The target is a bacterial Imm33-like domain-containing protein, or possibly one domain of it.

Target sequence: MENSPYKEIQMDVCHRFRAPYYDCGWNLKLGISRNVRTGLLPIRGVRTPPENGTSGWYIWAGEEMSQAEDFFVPLHTRHIPHWCKIVIPYLGLAPGWRFIVTPDYEDVWHKDNTEE

Its binding site combines strands bearing aromatic, aliphatic and charged side chains with loops rich in glutamate. An 83-residue minibinder meets this surface mainly through its N-terminal loop and first helix.

Starting binder: QLTLPESRKEESKDINNRYYIRLALNEIQRENPGMTAQKNPGYYDYVERKLLKIWQKDEELRKYHPTFEEAFRALKRLVKEEQ

In silico complex, binder last:
């Protein structure tokens, strides 16, 4: 499978946070909220196990992951540069990993680190 | 054909719990750069004292960590992760 044109940047993030690298699914779909396009920060991401042609990523802006059926819309990952460039380096994190980012803040962790 | 997170409310809460306690820890670390638990025997007494002052003034931190004991426990987890 061809990797994303951002593989090196994504591996660098994984190294910095001691996280395993997992292919970002450049030609797969992810779920993203429209509010990432409004400038609302911080941007949050969660990677679930990939299924049914998805990378497993769900990305949104602001505090709340809305319960609305249409909060997350499908987007091919290769279109992310047109929606939300700041998340691209983090899309190489494996299922189970999360991020919170702004242009001047980053935090990356695995879900089990918050539940022990 | 999206596979949605299992519980959006719980995921959102867990992420926000981490965000606000990380902001507090970052503030404490800026006051004494380089101070760590490994190098300083009184480190946790120091951060507990600093966190209490922050927690008393920060409404968002208290929203996600409604008791000081919960906030300090969360802060200690973050310190253990990074140190």
């Amino acid at each position: 499978m061809e990797n994303s044109p951002y593989k090196e940047i994504q591996m660098d993030v994984c190294h910095r946070f001691r996280a395993p690298y997992y292919d970002c699914g450049w030609n797969l779909k992810l779920g993203i909220s429209r509010n990432v396009r409004t400038g609302l920060l911080p941007i949050r991401g969660v990677r679930t196990p990939p299924e049914n042609g998805t990378s497993g990523w769900y990305i949104w802006a602001g505090e709340e992951m809305s319960q609305a059926e249409d909060f997350f819309v499908p987007l091919h990952t290769r279109h992310i540069p047109h929606w939300c460039k700041i998340v691209i380096p983090y899309l190489g994190l494996a299922p189970g990993w999360r991020f919170i980012v702004t242009p001047d803040y980053e935090d990356v962790w695995h879900k089990d680190n918050t539940e022990e | 054909q999206l596979t949605l997170p299992e519980s959006r409310k719980e995921e959102s809460k867990d992420i926000n719990n981490r965000y606000y306690i990380r902001l507090a820890l970052n503030e404490i670390q800026r006051e004494n750069p380089g101070m760590t638990a490994q190098k300083n025997p009184g480190y946790y007494d120091y951060v507990e004292r600093k966190l209490l002052k922050i927690w008393q003034k920060d409404e968002e931190l208290r929203k996600y960590h409604p008791t000081f004991e919960e906030a300090f426990r969360a802060l200690k987890r973050l310190v253990k992760e990074e140190q």

Every structure and binding outcome here is computed from modelled interfaces, and none is measured. Each design alters the reference, the best binder so far, which is initially the starting sequence.

## Design 1: R18A and N26T

In binder helix 1, R18 forms a salt bridge with target D107 and rests against W109, while N26 grazes target Y105. The changes leave a far weaker predicted binder, and the reference stands. No reliable bound arrangement emerges. Losing the salt bridge is a plausible cause, though neither change is tested alone.

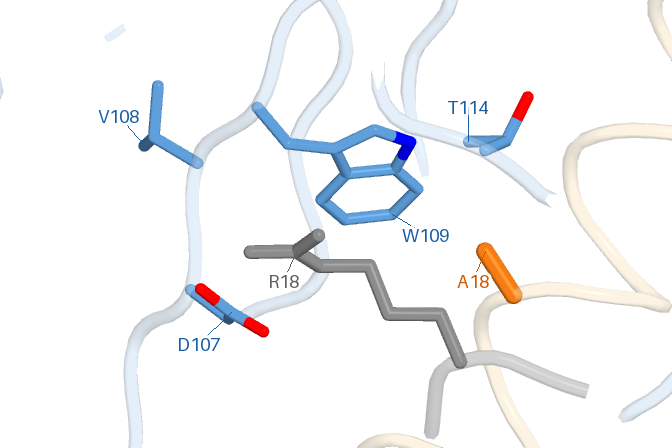
R18A near target D107, W109 and T114, with the old side chain gray, the new one orange and target residues blue. Only one of the repeated predictions is pictured each time, with dashes for its possible hydrogen bonds; only those that persist from model to model count as bonds in the text.

## Design 2: Y20T and Y64K

Binder Y20 in helix 1 and Y64 in helix 3 both hydrogen-bond to target E63. According to the structural model, replacing them greatly decreases binding, so both stay. The complex cannot be modelled confidently, perhaps because E63 loses both tyrosine partners at once.

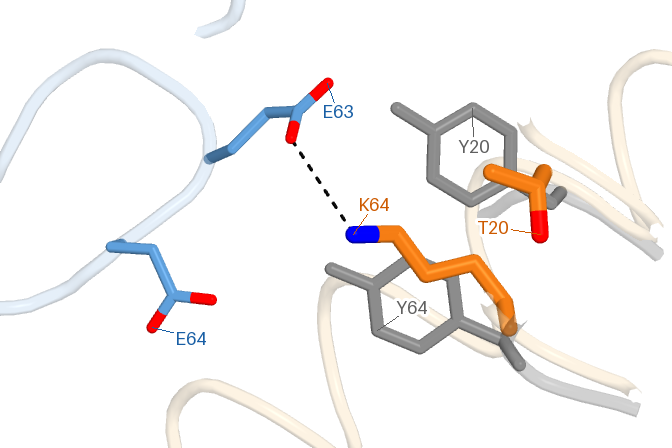
Y20T and Y64K beside target E63 and E64.

## Design 3: S12R and I15W

In helix 1, S12 hydrogen-bonds to the target's E63 backbone, and I15 nestles among target R44, W60, I100 and W109. Should these changes be made, recognition is expected to deteriorate, so neither is kept. W15 reaches additional strand residues, while R12 exchanges the hydrogen bond for contact with target M65. The added bulk may disturb how the helix sits.

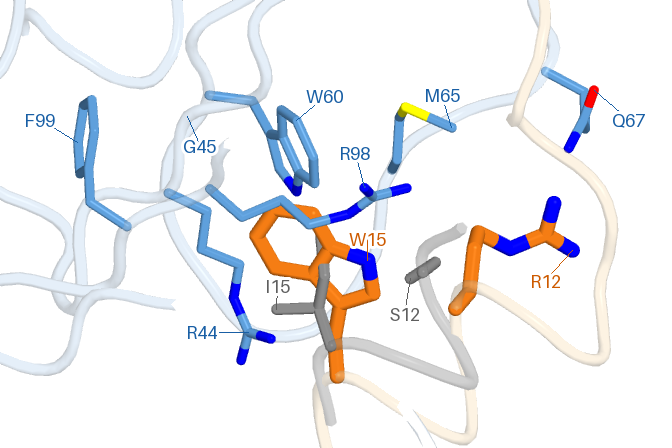
S12R and I15W among target R44, W60, M65 and R98.

## Design 4: L4I

L4, in the binder's N-terminal loop, leans on target F72. The substitution is roughly neutral for predicted affinity and is not adopted. Isoleucine keeps that contact, suggesting that either branched hydrocarbon serves.

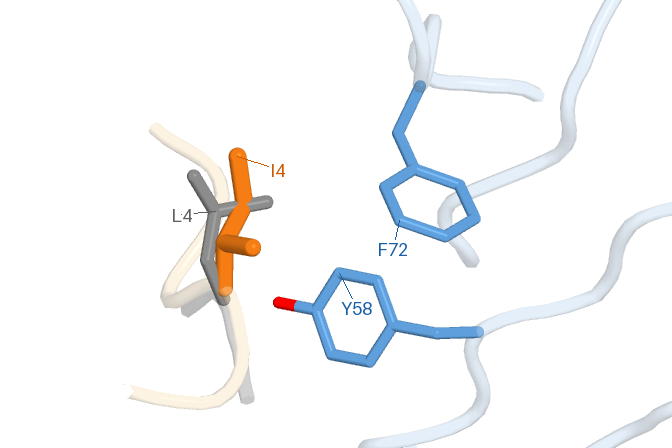
L4I beside target Y58 and F72.

## Design 5: Q1M and L2S

At the binder's tip, Q1 brushes target N52 and T54, and L2 lies against target G31, F72, V73 and P74. With these changes, the modelled interaction is essentially undisturbed, and the reference stays. Neither new residue holds a lasting contact, so the tip appears to contribute little.

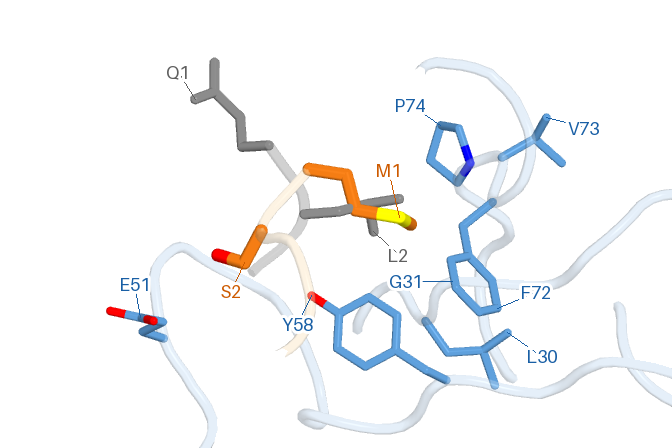
Q1M and L2S near target G31, F72, V73 and P74.

## Design 6: S12F and Y64W

Binder S12 and Y64 both hydrogen-bond to target E63, the serine to its backbone. The pair leaves a much weaker binder in the prediction and is dropped. No dependable pose results; the larger rings may crowd this target loop, and both lack the original hydroxyl.

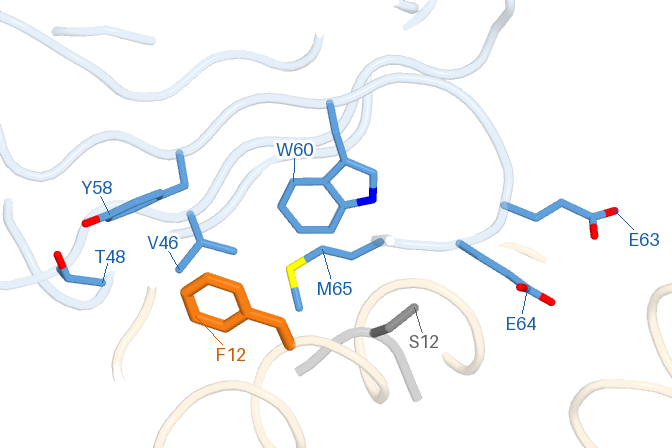
S12F near target W60, E63, E64 and M65.

## Design 7: Q1N and N17R

Binder Q1 only skims target N52 and T54, and N17 in helix 1 has no stable target partner. According to the model, the changes increase binding, making this the new reference. Neither new residue touches the target steadily. Target F72 gains contact with binder R8 and loses it with L2, but the contacts do not explain the improvement.

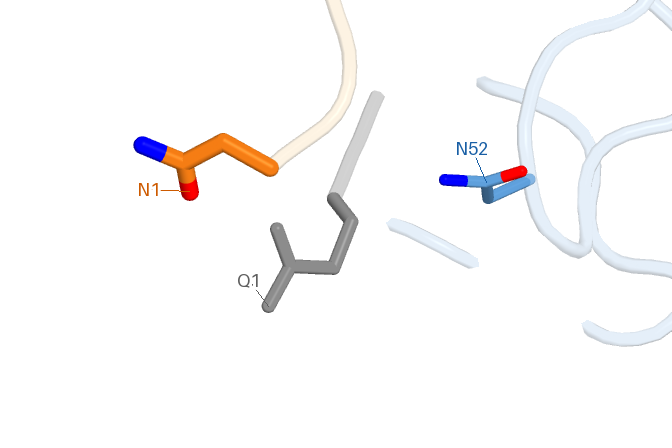
Q1N near target N52.

## Design 8: R8D and R22K

In helix 1, R8 lies along target M65, Q67 and F72 and hydrogen-bonds to the S66 and A68 backbone. Binder R22 touches target Y105 and pairs with D107. Should both be replaced, predicted recognition will deteriorate, so the arginines remain. D8 trades the loop contacts for a salt bridge with target R98, and K22 keeps Y105 but loses D107. Either loss could be responsible.

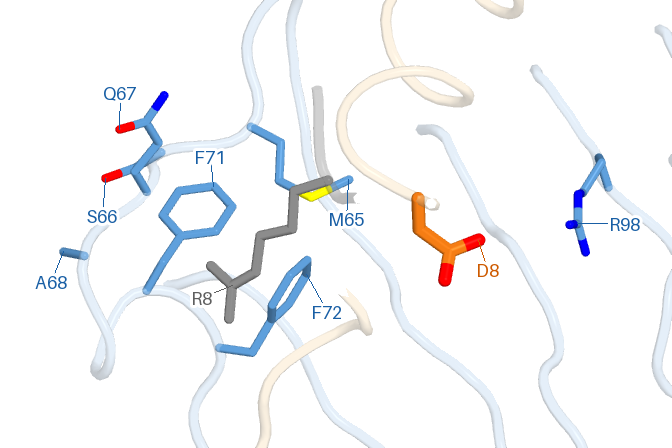
R8D with target M65, S66, Q67, A68 and R98.

## Design 9: I15Q

Binder I15 sits against target R44, W60, I100 and W109. The I15Q substitution enhances predicted affinity and joins the reference. Glutamine keeps these neighbours and adds a hydrogen bond to R44. Its slim chain and polar tip probably suit a patch that is partly hydrophobic and partly charged.

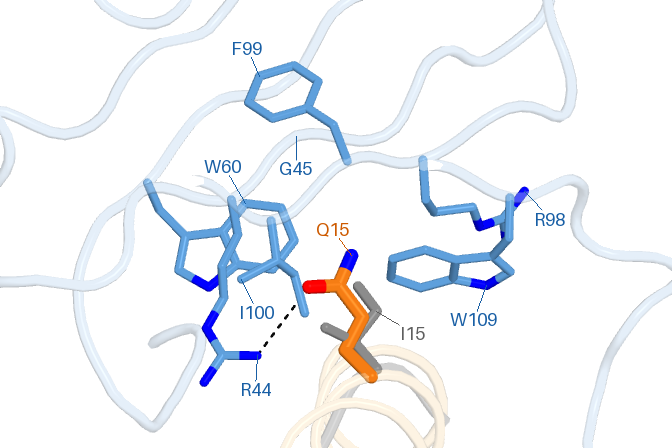
I15Q among target R44, W60, I100 and W109.

## Design 10: R22I and R77S

Binder R22 engages target Y105 and D107, while R77 in helix 4 touches target E115. Due to these changes, the computed interaction is severely undermined, and the reference holds. I22 still meets Y105 but cannot form a salt bridge, and S77 loses E115. Removing positive charge near these acidic residues is the likely cost.

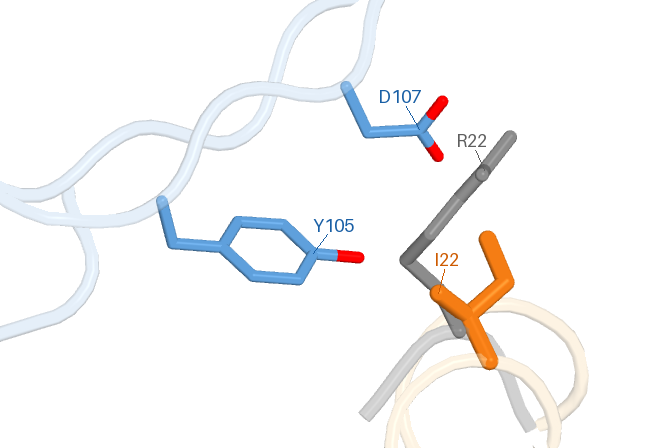
R22I beside target Y105 and D107.

## Design 11: Y20K and R22E

Binder Y20 hydrogen-bonds to target E63, and R22 pairs with target D107. The changes leave a far weaker predicted binder and are discarded. The model finds no trustworthy placement, possibly because E22 would face the like charge of D107.

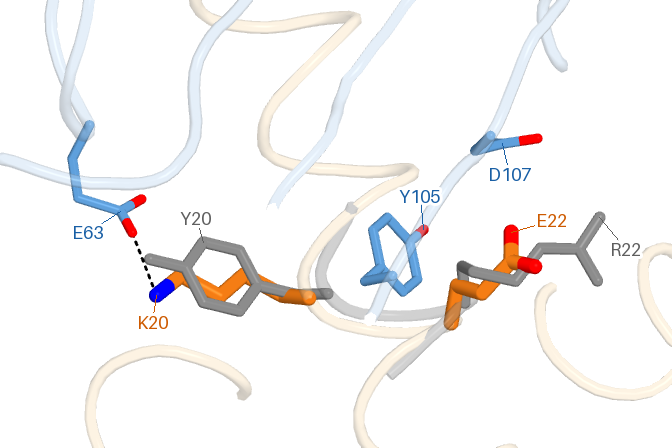
Y20K and R22E with target E63, Y105 and D107.

## Design 12: T3M and N16Y

The backbone of binder loop residue T3 hydrogen-bonds to target Y58, while N16 in helix 1 bonds to target R44 and the E63 backbone. According to the model, these changes sharply decrease binding, so neither is retained. The binder shifts: M3 meets target Q67 and E69, and Y16 bonds to the target's G62 backbone. Binder R8 loses its loop hydrogen bonds. Tyrosine may be too large for the original fit.

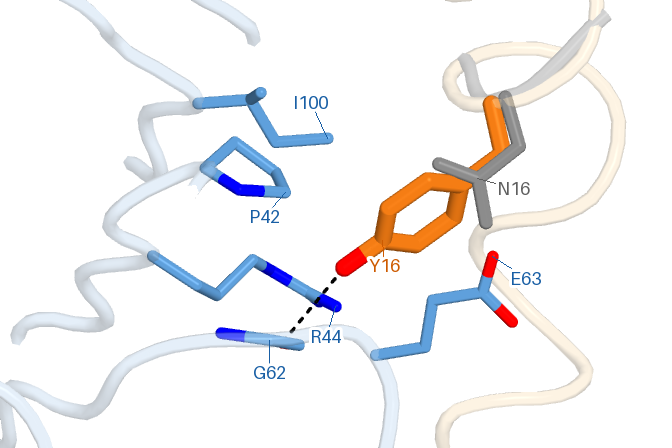
N16Y near target R44, G62, E63 and I100, with the old binder laid onto the new pose.

## Design 13: N16T and L23K

Binder N16 links target R44 and E63, and L23, farther along helix 1, rests on target Y105. Should both change, recognition is predicted to deteriorate greatly, so the reference stays. The new residues keep these partners, leaving the drop largely unexplained, although binder R8 loses its bond to target S66.

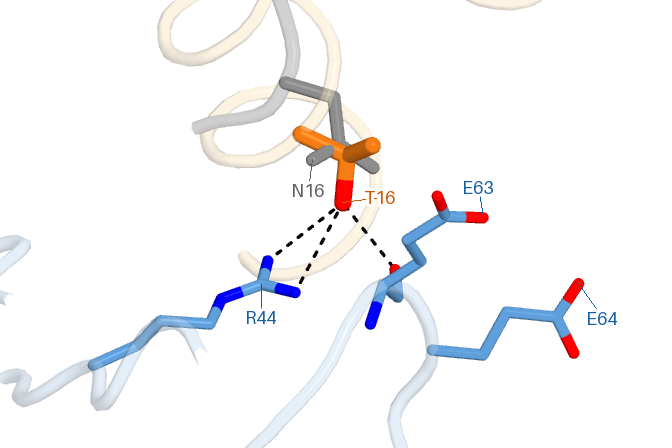
N16T beside target R44, E63 and E64.

## Design 14: Y20K and N26F

Binder Y20 lies against target E63 and hydrogen-bonds to it, while N26 scarcely reaches target Y105. The substitutions reduce computed affinity and are set aside. K20 forms a salt bridge with E63, and F26 only grazes target D104. Binder Q15 loses packing against target R44 and I100, which may outweigh the new charge pair.

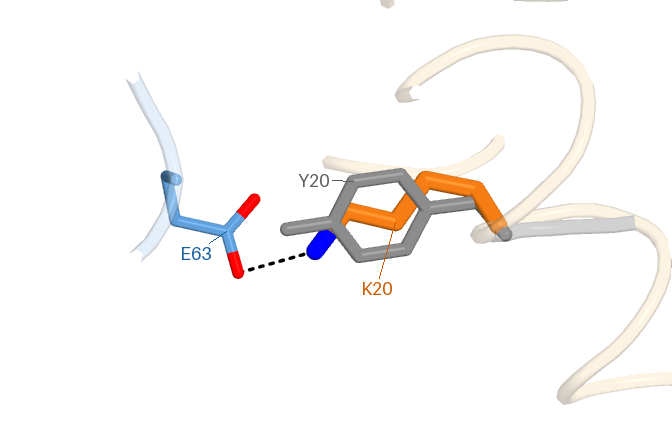
Y20K beside target E63.

## Design 15: R8H and R18L

Binder R8 holds the target loop from M65 to A68, and R18 engages target D107 and W109. Due to the changes, the predicted interaction is undermined, and both arginines stay. In a shifted pose, H8 meets target T48, R98 and K111, while L18 merely brushes target Y105 and D107. The lost salt bridge and loop bonds may both matter.

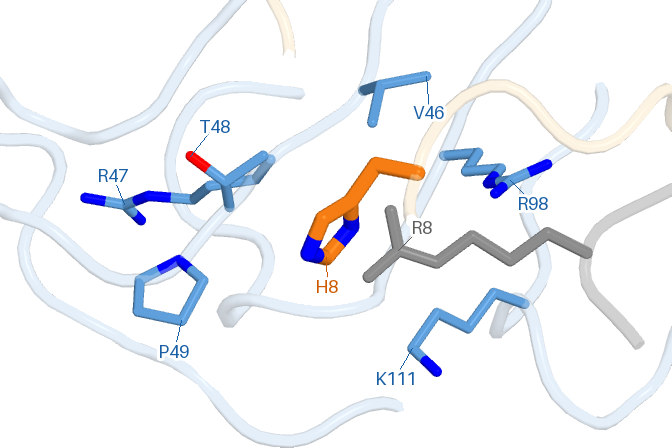
R8H near target T48, R98 and K111, with the old binder laid onto the new pose.

## Design 16: R22Y

Binder R22 rests on target Y105 and forms a salt bridge with D107. This change alone leaves a much weaker binder in the model and is rejected. Tyrosine touches both residues but cannot pair charges, and binder Y64 also loses its bond to target E63. Packing at position 22 apparently cannot replace the salt bridge.

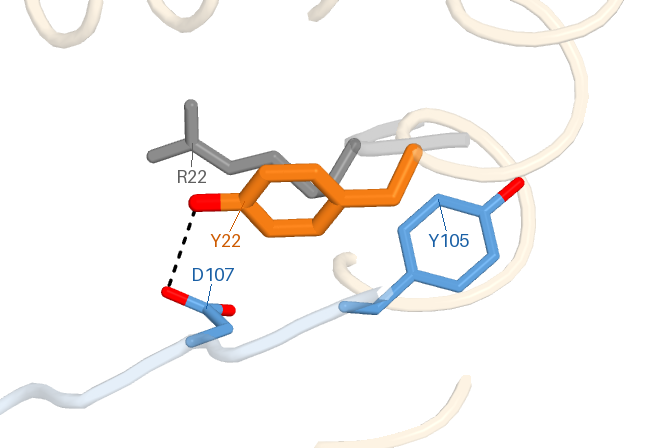
R22Y beside target Y105 and D107.

## Design 17: D14S and E60K

D14 in helix 1 lightly touches target T114, and E60 in helix 3 sits near the similarly negative target E63. According to the model, the changes increase binding, and both enter the reference. S14 remains peripheral, whereas K60 forms a salt bridge with E63. Turning repulsion into attraction is a likely reason, though the two changes are not separated.

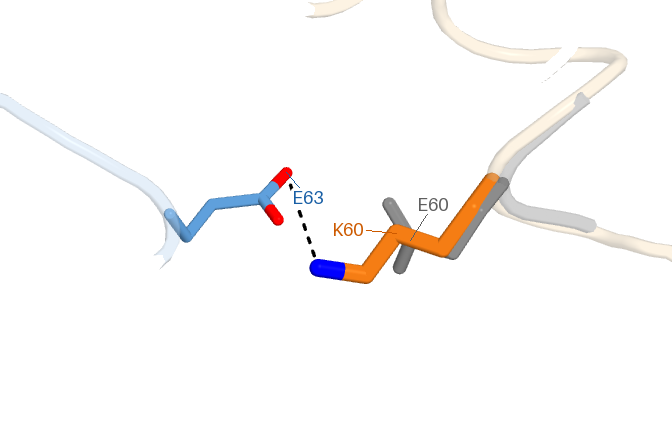
E60K beside target E63.

## Design 18: R8I and N26W

Binder R8 bonds to the target's S66 and A68 backbone, and N26 just reaches target Y105. Should these changes be made, predicted recognition will continue about unaltered, so the reference remains. I8 settles against target V46, T48 and Y58, and W26 against Y105. New hydrophobic contacts may offset the lost hydrogen bonds.

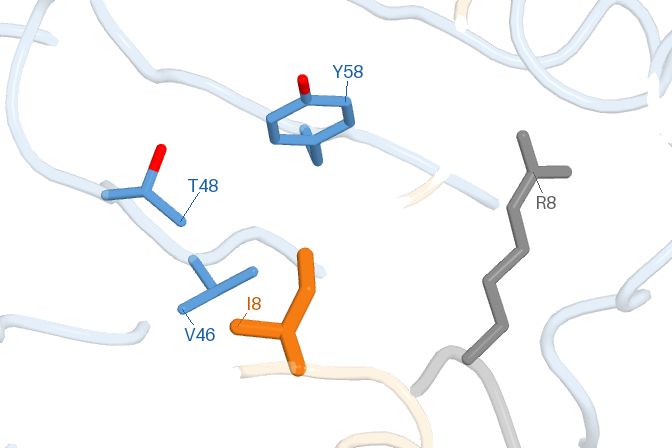
R8I near target V46, T48 and Y58, with the old binder laid onto the new pose.

## What the target wants

The best binder is design 17, carrying Q1N, D14S, I15Q, N17R and E60K. Its interface is modelled with confidence, and it is predicted to bind far better than the start.

Final binder: NLTLPESRKEESKSQNRRYYIRLALNEIQRENPGMTAQKNPGYYDYVERKLLKIWQKDEKLRKYHPTFEEAFRALKRLVKEEQ

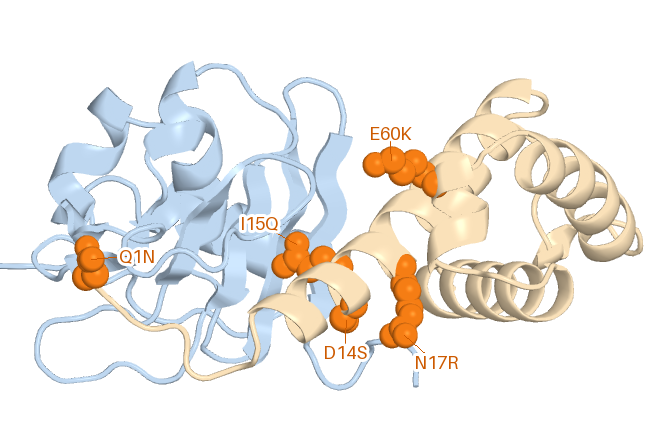
The final complex, with the target pale blue, the binder pale orange and side chains that differ from the start as orange spheres.

The predictions favor an interface carried by binder helix 1. Arginines at 18 and 22 pair with target D107, with the clearest evidence for R22. Glutamine at 15 combines packing with a hydrogen bond to target R44. Binder Y19, never varied, and L23 cover target Y105. Around target E63, the preferred designs have small polar residues at 12 and 16, tyrosines at 20 and 64, and lysine at 60.

The binder's N-terminal tip is more tolerant. Arginine suits position 8, though isoleucine does about as well when accompanied by W26. The predictions argue against replacing R22 and, less directly because those changes come in pairs, against bulk at 12, 15 or 16, losing the tyrosines around target E63, or placing acidic side chains directly opposite target E63 or D107.